# Designing a minibinder for a SUKH-4 immunity protein

The surface covered by the binder runs from a patch of strands and loops, carrying several acidic side chains, to helices that mix hydrophobic residues with arginines. It belongs to the target, a SUKH-4 immunity protein from a toxin-antitoxin system of Actinomycetes. The binder has 75 residues and three helices.

Target sequence: MGYDIEFMEKKPGQSWEEAMDAWEARAEGPDVHTRPPNWDLVVTRLRELLGDISVEENPPEWEIYHSPAKILVSCISGEWSLSVPYWFEGDAARSVTERILAICEIIESATGLRAHDPQLGEAVLSEEWTTEQAASMFDLVAGALRKRARQTRSTSVIASLFRNRLRGARRL

Starting binder: MRKPLTFEEFLRRSGRPVRDVFPDVDEEDRRAIIEDLYEGARDIYRRRFTGEMSSREFRREFRRLLASYLRDLLQ

The predicted pose of the binder on its target:
């Protein structure tokens, strides 16, 4: 939940569009309970980078959590992911996006998968992706969530939330 | 047999960042956002617990729902 990085196979000569299509197609199928082959290596390198981590292994889910920056790295049925909540602004957002980059380097090196940023539509380890662009996304979303202006949005999810608050009770 | 998650179980299975997503929003607004996400995710949860969806599939679908919510918020 939040700023999410997806890790997917990208073969030599394969376009990003082809790699993403293949990744989408792999969503189907049963859960895989096999421990990720590079799990221990990723844990070791993330502990070296971040220091304070907790590790949970609940097959088909494996998780690494860095509480100070609220960074979640997880592998579910062989699919790696990095997630950071839209908590940070300004210099904190810049610091967090630098950690996102470093974590992506570790996971790519350990797994051979490629890190893709769906918020910016770019591969994280490409010239088109910058920590400044990612940090600006944090600023934009965090600002919108914090200020939560009472401005009307017609039929959006936000309008549903305001309707529920005006009634003073939850409604399904 | 189907077993819909409680709201608390939904939060737990959605991952740790969901619990921390809106730390500076007052509690009433945080609760309302989380309840709307739960309402929007109800069909995805039903499909997960009837065996129609794997854990990997569930994470992807839940993230698509969240991305759509955020796009609406920013408009």
């Amino acid at each position: 939940m939040g700023y999410d990085i997806e890790f997917m196979e990208k073969k030599p000569g394969q376009s990003w569009e082809e790699a993403m299509d293949a990744w989408e197609a792999r969503a189907e199928g049963p859960d895989v309970h096999t421990r990720p082959p590079n799990w221990d290596l990723v844990v070791t390198r993330l502990r070296e980078l971040l220091g304070d981590i907790s590790v949970e292994e609940n097959p088909p889910e494996w998780e690494i959590y860095h509480s100070p920056a609220k960074i979640l790295v997880s592998c579910i049925s062989g699919e790696w992911s990095l997630s950071v909540p839209y908590w940070f602004e300004g210099d904190a957002a810049r610091s967090v996006t630098e950690r996102i980059l470093a974590i992506c380097e570790i996971i790519e090196s350990a797994t051979g998968l490629r890190a893709h940023d769906p918020q910016l539509g770019e591969a994280v380890l490409s010239e088109e992706w910058t920590t400044e662009q990612a940090a600006s996304m944090f600023d934009l979303v965090a600002g919108a969530l914090r200020k939560r202006a009472r401005q009307t949005r017609s039929t959006s999810v936000i309008a549903s939330l305001f309707r529920n608050r005006l009634r003073g009770a939850r409604r399904l | 047999m189907r077993k819909p998650l409680t709201f608390e179980e939904f939060l737990r299975r959605s991952g740790r960042p969901v619990r921390d997503v809106f730390p500076d929003v007052d509690e009433e607004d945080r609760r309302a956002i989380i309840e709307d996400l739960y309402e929007g995710a109800r069909d995805i949860y039903r499909r997960r617990f009837t065996g129609e969806m794997s854990s990997r599939e569930f994470r992807r679908e839940f993230r698509r729902l969240l991305a759509s919510y955020l796009r609406d918020l920013l408009q």

All structures and binding effects here are computed estimates that only experiments could confirm. Each trial mutates the best design so far and is compared with it.

## The binder's tail and second helix

Trial 1. Q75K is predicted to render the binder neither more nor less potent. Neither glutamine nor lysine at the binder's last position keeps a steady contact with the target, so the added charge seems to have no partner. Q75 stays.

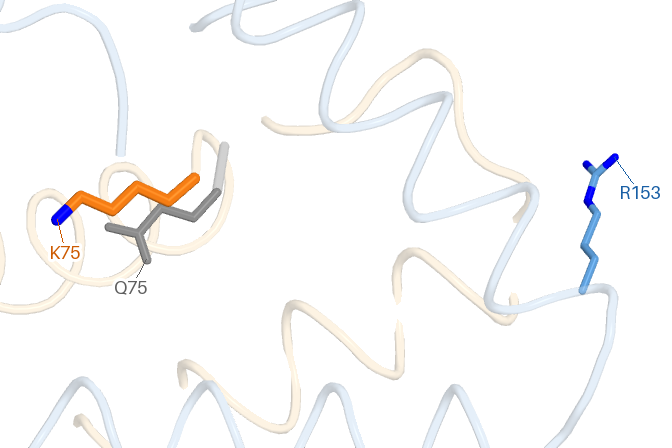
Q75K near target R153, with the old side chain gray, the new one orange and target residues blue. The close-ups each come from a single predicted structure, whose polar contacts are dashed; the discussion ignores those that don't recur across predictions.

Trial 2. With E39D installed, the design is expected to prove an equivalent binder. The mutation shortens an acidic side chain in helix 2, and neither version holds on to the target. E39 stays.

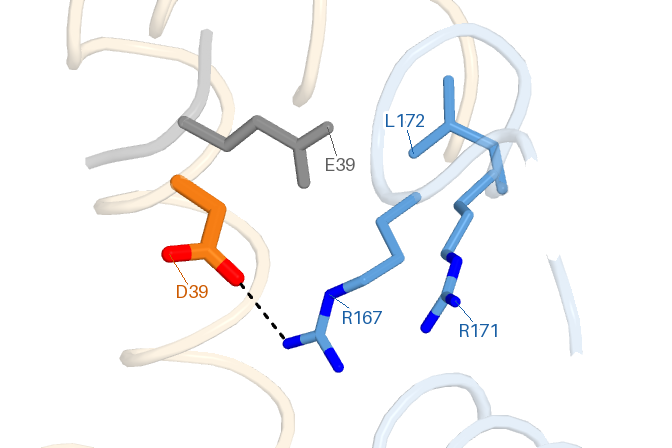
E39D with target R167, R171 and L172.

## Along the third helix

Trial 3. For L73W, the computed verdict is unfavorable. The helix 3 leucine rests against target L145, whereas the tryptophan variant yields no reliable model of the complex. The large ring may simply not fit, and L73 remains.

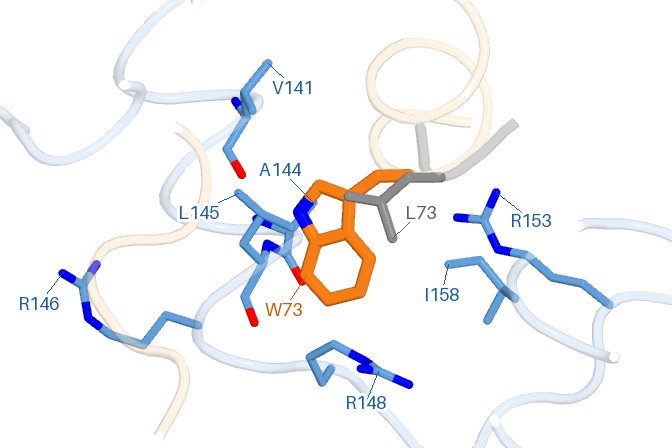
L73W laid onto the earlier design's pose, with target L145, R148 and I158.

Trial 4. The R59M variant is predicted to bind less avidly than the best design so far. R59 in helix 3 forms a salt bridge with target E79, hydrogen-bonds to its backbone and to S74, and lies against I76. Methionine cannot replace those polar links, which may matter in this design, but its placement is too uncertain to tell. It is dropped.

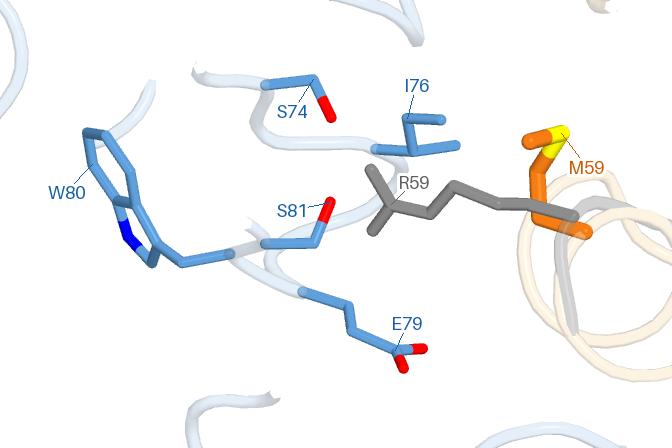
R59M with target S74, I76 and E79.

Trial 5. Together, D36S, R59H and D72K render the binder less potent in the prediction, and none is kept. Of the original residues, only R59 steadily engages the target. The variant cannot be placed with confidence, and no single mutation can be blamed.

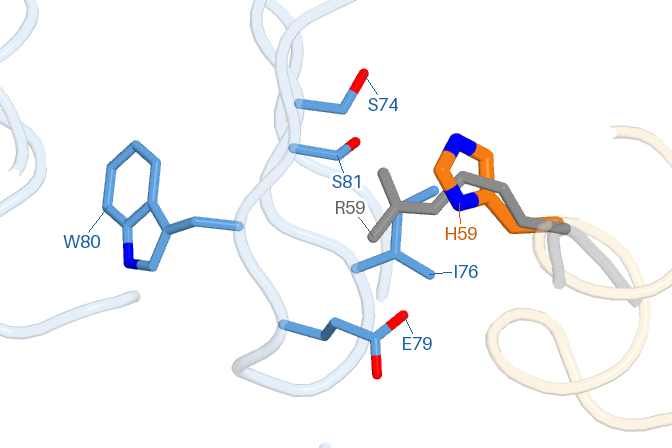
R59H with target S74, I76, E79 and S81.

## The loop after helix 1 and the body of helix 3

Trial 6. With D24F, D36S and S55A installed, the design is predicted to prove a superior binder. In the binder's loop, D24 trades its salt bridge with target R146 for a phenylalanine nestled among target W87, A142, L145 and R146. S36 makes no steady contact, and A55 loses the serine's side-chain hydrogen bond to target D31 but keeps the backbone one. Burying the ring is a plausible source of the gain, although the pose also shifts and no mutation is isolated. All three are carried forward.

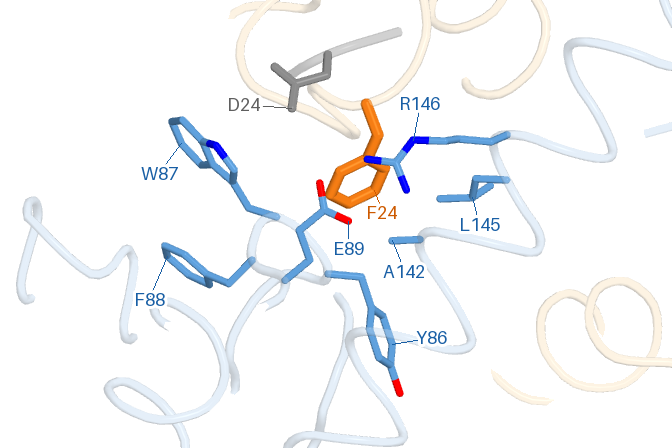
D24F with target W87, A142, L145 and R146.

Trial 7. Looking at R56K, R59Q and L74A, all in helix 3, the modelled verdict is unfavorable. K56 keeps a hydrogen bond to the backbone of target R26 but loses the one to S77. Q59 retains only the contact with target I76, and A74 touches target V141 but no longer L140. Any of these losses could contribute, and the set is discarded.

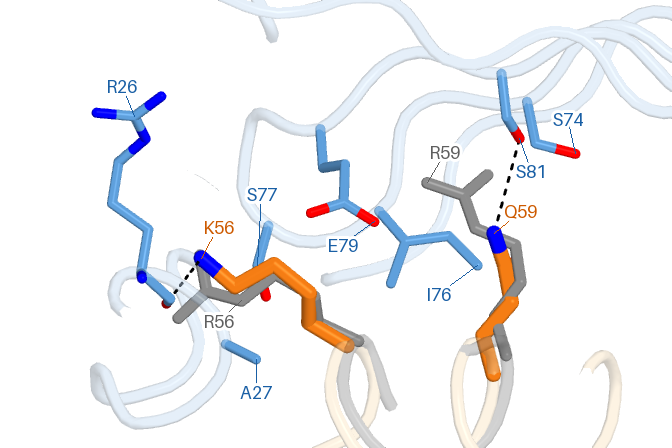
R56K and R59Q with target R26, I76, S77 and E79.

## Facing the target's N-terminus and C-terminal helices

Trial 8. The L70Q variant is predicted to bind more avidly, and becomes the best design so far. In helix 3, leucine contacts target Y86 and V141, while glutamine contacts Y86 and M1. Elsewhere, binder D29 and A32 settle against target I158 and A159, and binder R63 loses its salt bridge with target D4. The gain may reflect this wider adjustment, since the local contacts alone do not explain it.

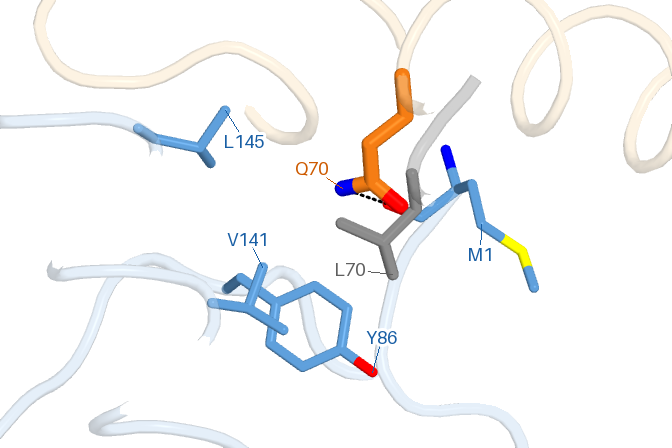
L70Q with target M1, Y86 and V141.

Trial 9. G40D is predicted to render the binder more potent and is kept. Glycine in helix 2 offers the target nothing, whereas aspartate forms a salt bridge with target R165. This charge pairing probably helps, as may a new hydrogen bond from the backbone of binder D20 to target W87.

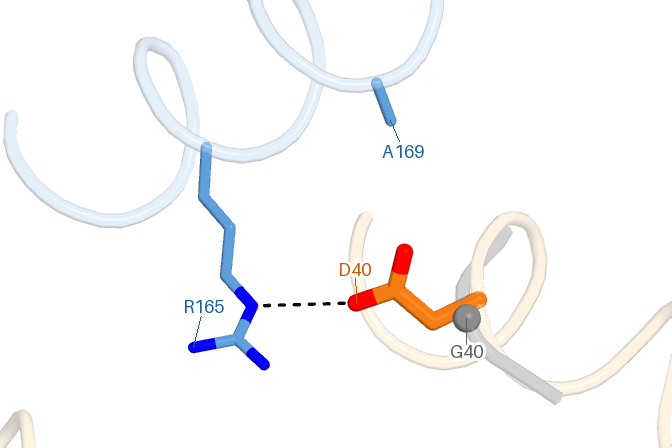
G40D with target R165 and A169.

Trial 10. With E28V, S68V and D72Y installed, the design is expected to prove an equivalent binder. E28 in helix 2 and S68 in helix 3 only graze the target, and neither valine makes steady contact. Y72 preserves the aspartate's contact with target F162 but gives up its salt bridge to R165. That bridge may be dispensable, or its loss offset by new hydrogen bonds from binder R56. None is adopted.

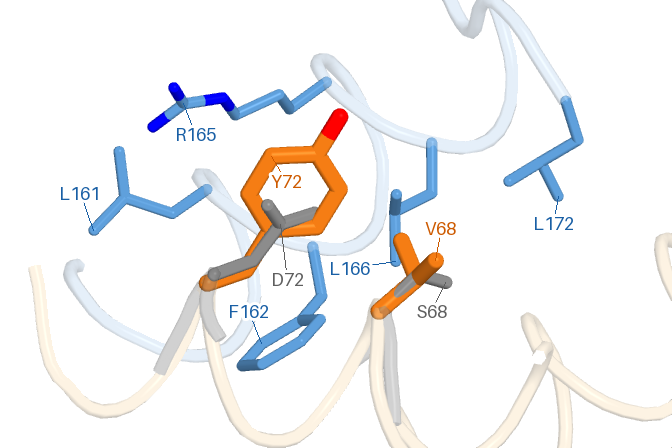
D72Y and S68V with target F162, R165 and L166.

Trial 11. For A32K with L74A, the computed verdict is neutral. Position 32 in helix 2 moves from target A159 to I158, while alanine at 74 loses the leucine's contacts with target A144 and L145. L74 therefore looks inessential, unless other changes compensate. Both mutations are left behind.

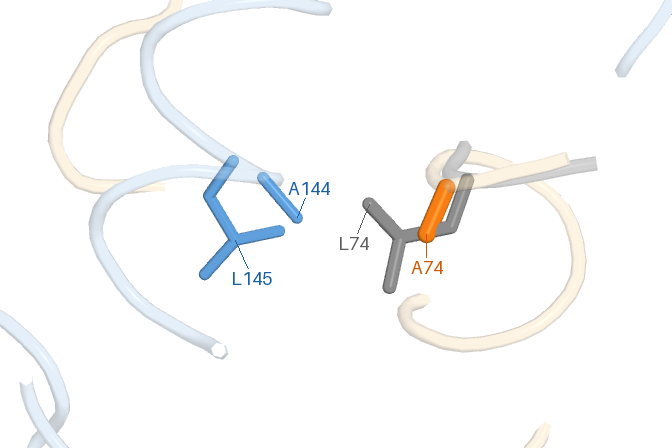
L74A with target A144 and L145.

Trial 12. The Q70I variant is expected to bind about as well as the best design so far. Here Q70 hydrogen-bonds to the backbone of target M1, while isoleucine substitutes nonpolar contact with M1, Y86 and V141. Polarity is apparently not required. Both residues touch M1, which the original leucine does not, so reaching it may matter more. Q70 stays.

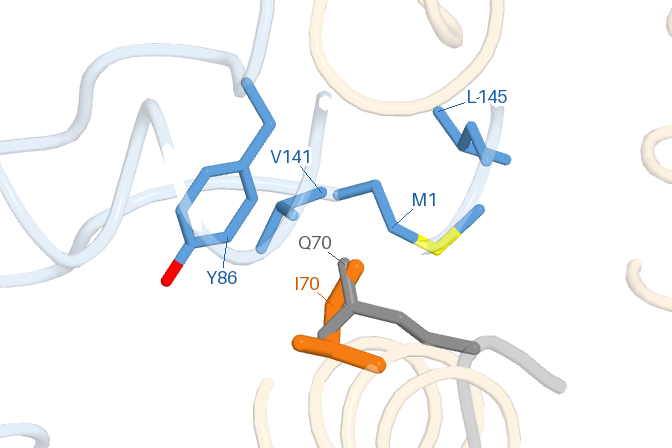
Q70I with target M1, Y86 and V141.

## Helix 1, its loop and the start of helix 3

Trial 13. V21S and R59H together render the binder more potent in the prediction, and both are carried forward. In helix 1, serine turns the valine's nonpolar contact with target M1 into a hydrogen bond to its backbone. H59 keeps only the contact with target I76, while binder R63 regains its salt bridge to target D4. Neither mutation can take the credit alone. R59H also appears in the unfavorable trial 5, so its effect may depend on the surrounding design.

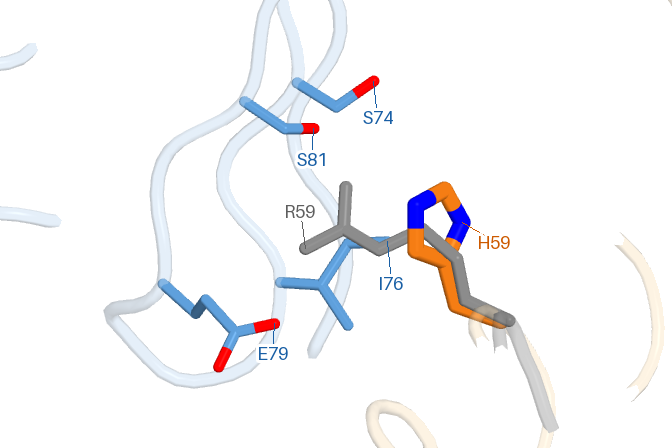
R59H with target S74, I76, E79 and S81.

Trial 14. With F24L, E35P and Q70R installed, the design is predicted to prove a far inferior binder. L24 still touches target A142 and L145 but loses W87 and R146. R70 lies against target M1 and Y86 without the glutamine's hydrogen bond. Position 35 has no steady contact before or after, but proline could distort helix 2. The set is rejected.

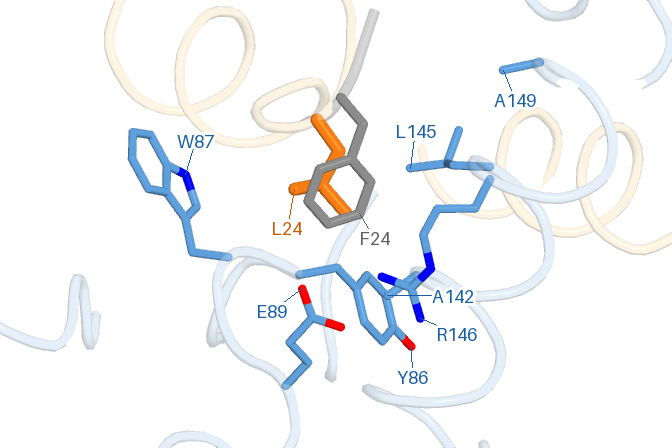
F24L with target W87, A142, L145 and R146.

Trial 15. Looking at F24L alone, the computed verdict is unfavorable. Leucine reaches target A142, L145 and R146 but not W87, suggesting that the aromatic ring is needed to span this site. The drop is smaller than in trial 14, so E35P, Q70R or both probably add to the damage there. F24 stays.

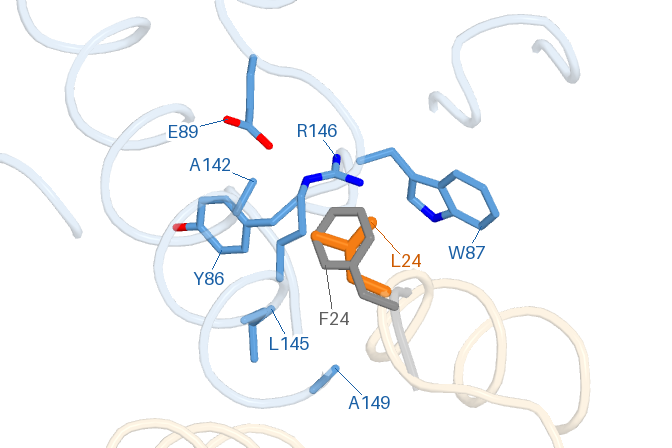
F24L on its own, with target W87, A142, L145 and R146.

Trial 16. The variant with F24N and R56Q is expected to bind far less avidly. The small, polar N24 merely brushes target R146 and A149, leaving the hydrophobic site unfilled. Q56 hydrogen-bonds to target E79 in place of the R26 backbone and lacks arginine's charge, while binder R60 loses its salt bridge with target E24. Losing the ring is a likely cause, though R56Q may contribute. Neither is kept.

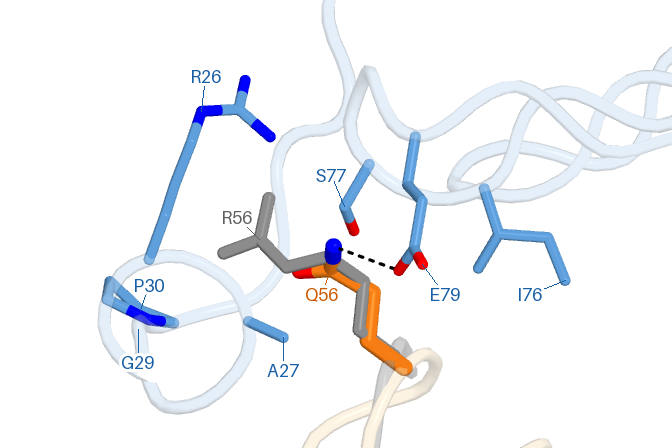
R56Q with target R26, A27, S77 and E79.

## The interface as a whole

The best design overall comes from trial 13 and carries V21S, D24F, D36S, G40D, S55A, R59H and L70Q. It is predicted to bind far better than the starting design, with a confidently modelled interface.

Final binder: MRKPLTFEEFLRRSGRPVRDSFPFVDEEDRRAIIESLYEDARDIYRRRFTGEMSAREFHREFRRLLASYQRDLLQ

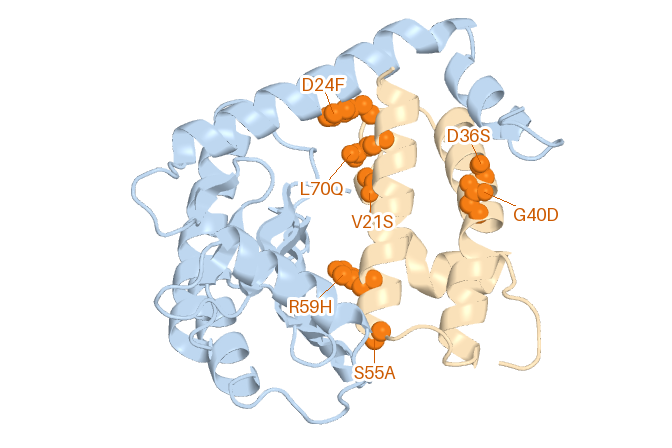
The final complex, with the target pale blue, the binder pale orange and side chains that differ from the start as orange spheres.

The predictions favor an aromatic ring at binder position 24, against target W87, A142, L145 and R146, and an acid at 40, paired with target R165. Position 70 does well with glutamine or isoleucine reaching target M1, whose backbone also bonds to binder S21. Binder R56, R60 and R63 supply positive charge near target E79, E24 and D4, although none is tested alone. Beside them, histidine can serve at 59, at least alongside S21.

The predictions argue against leucine or a small polar residue at 24. In the starting design, they also disfavor methionine at 59 and tryptophan in place of L73. Proline in helix 2 and replacements for R56 deserve caution, though they appear only in combinations. Mutations at positions without steady target contact, such as Q75K and E39D, bring no predicted gain when they find no new partner.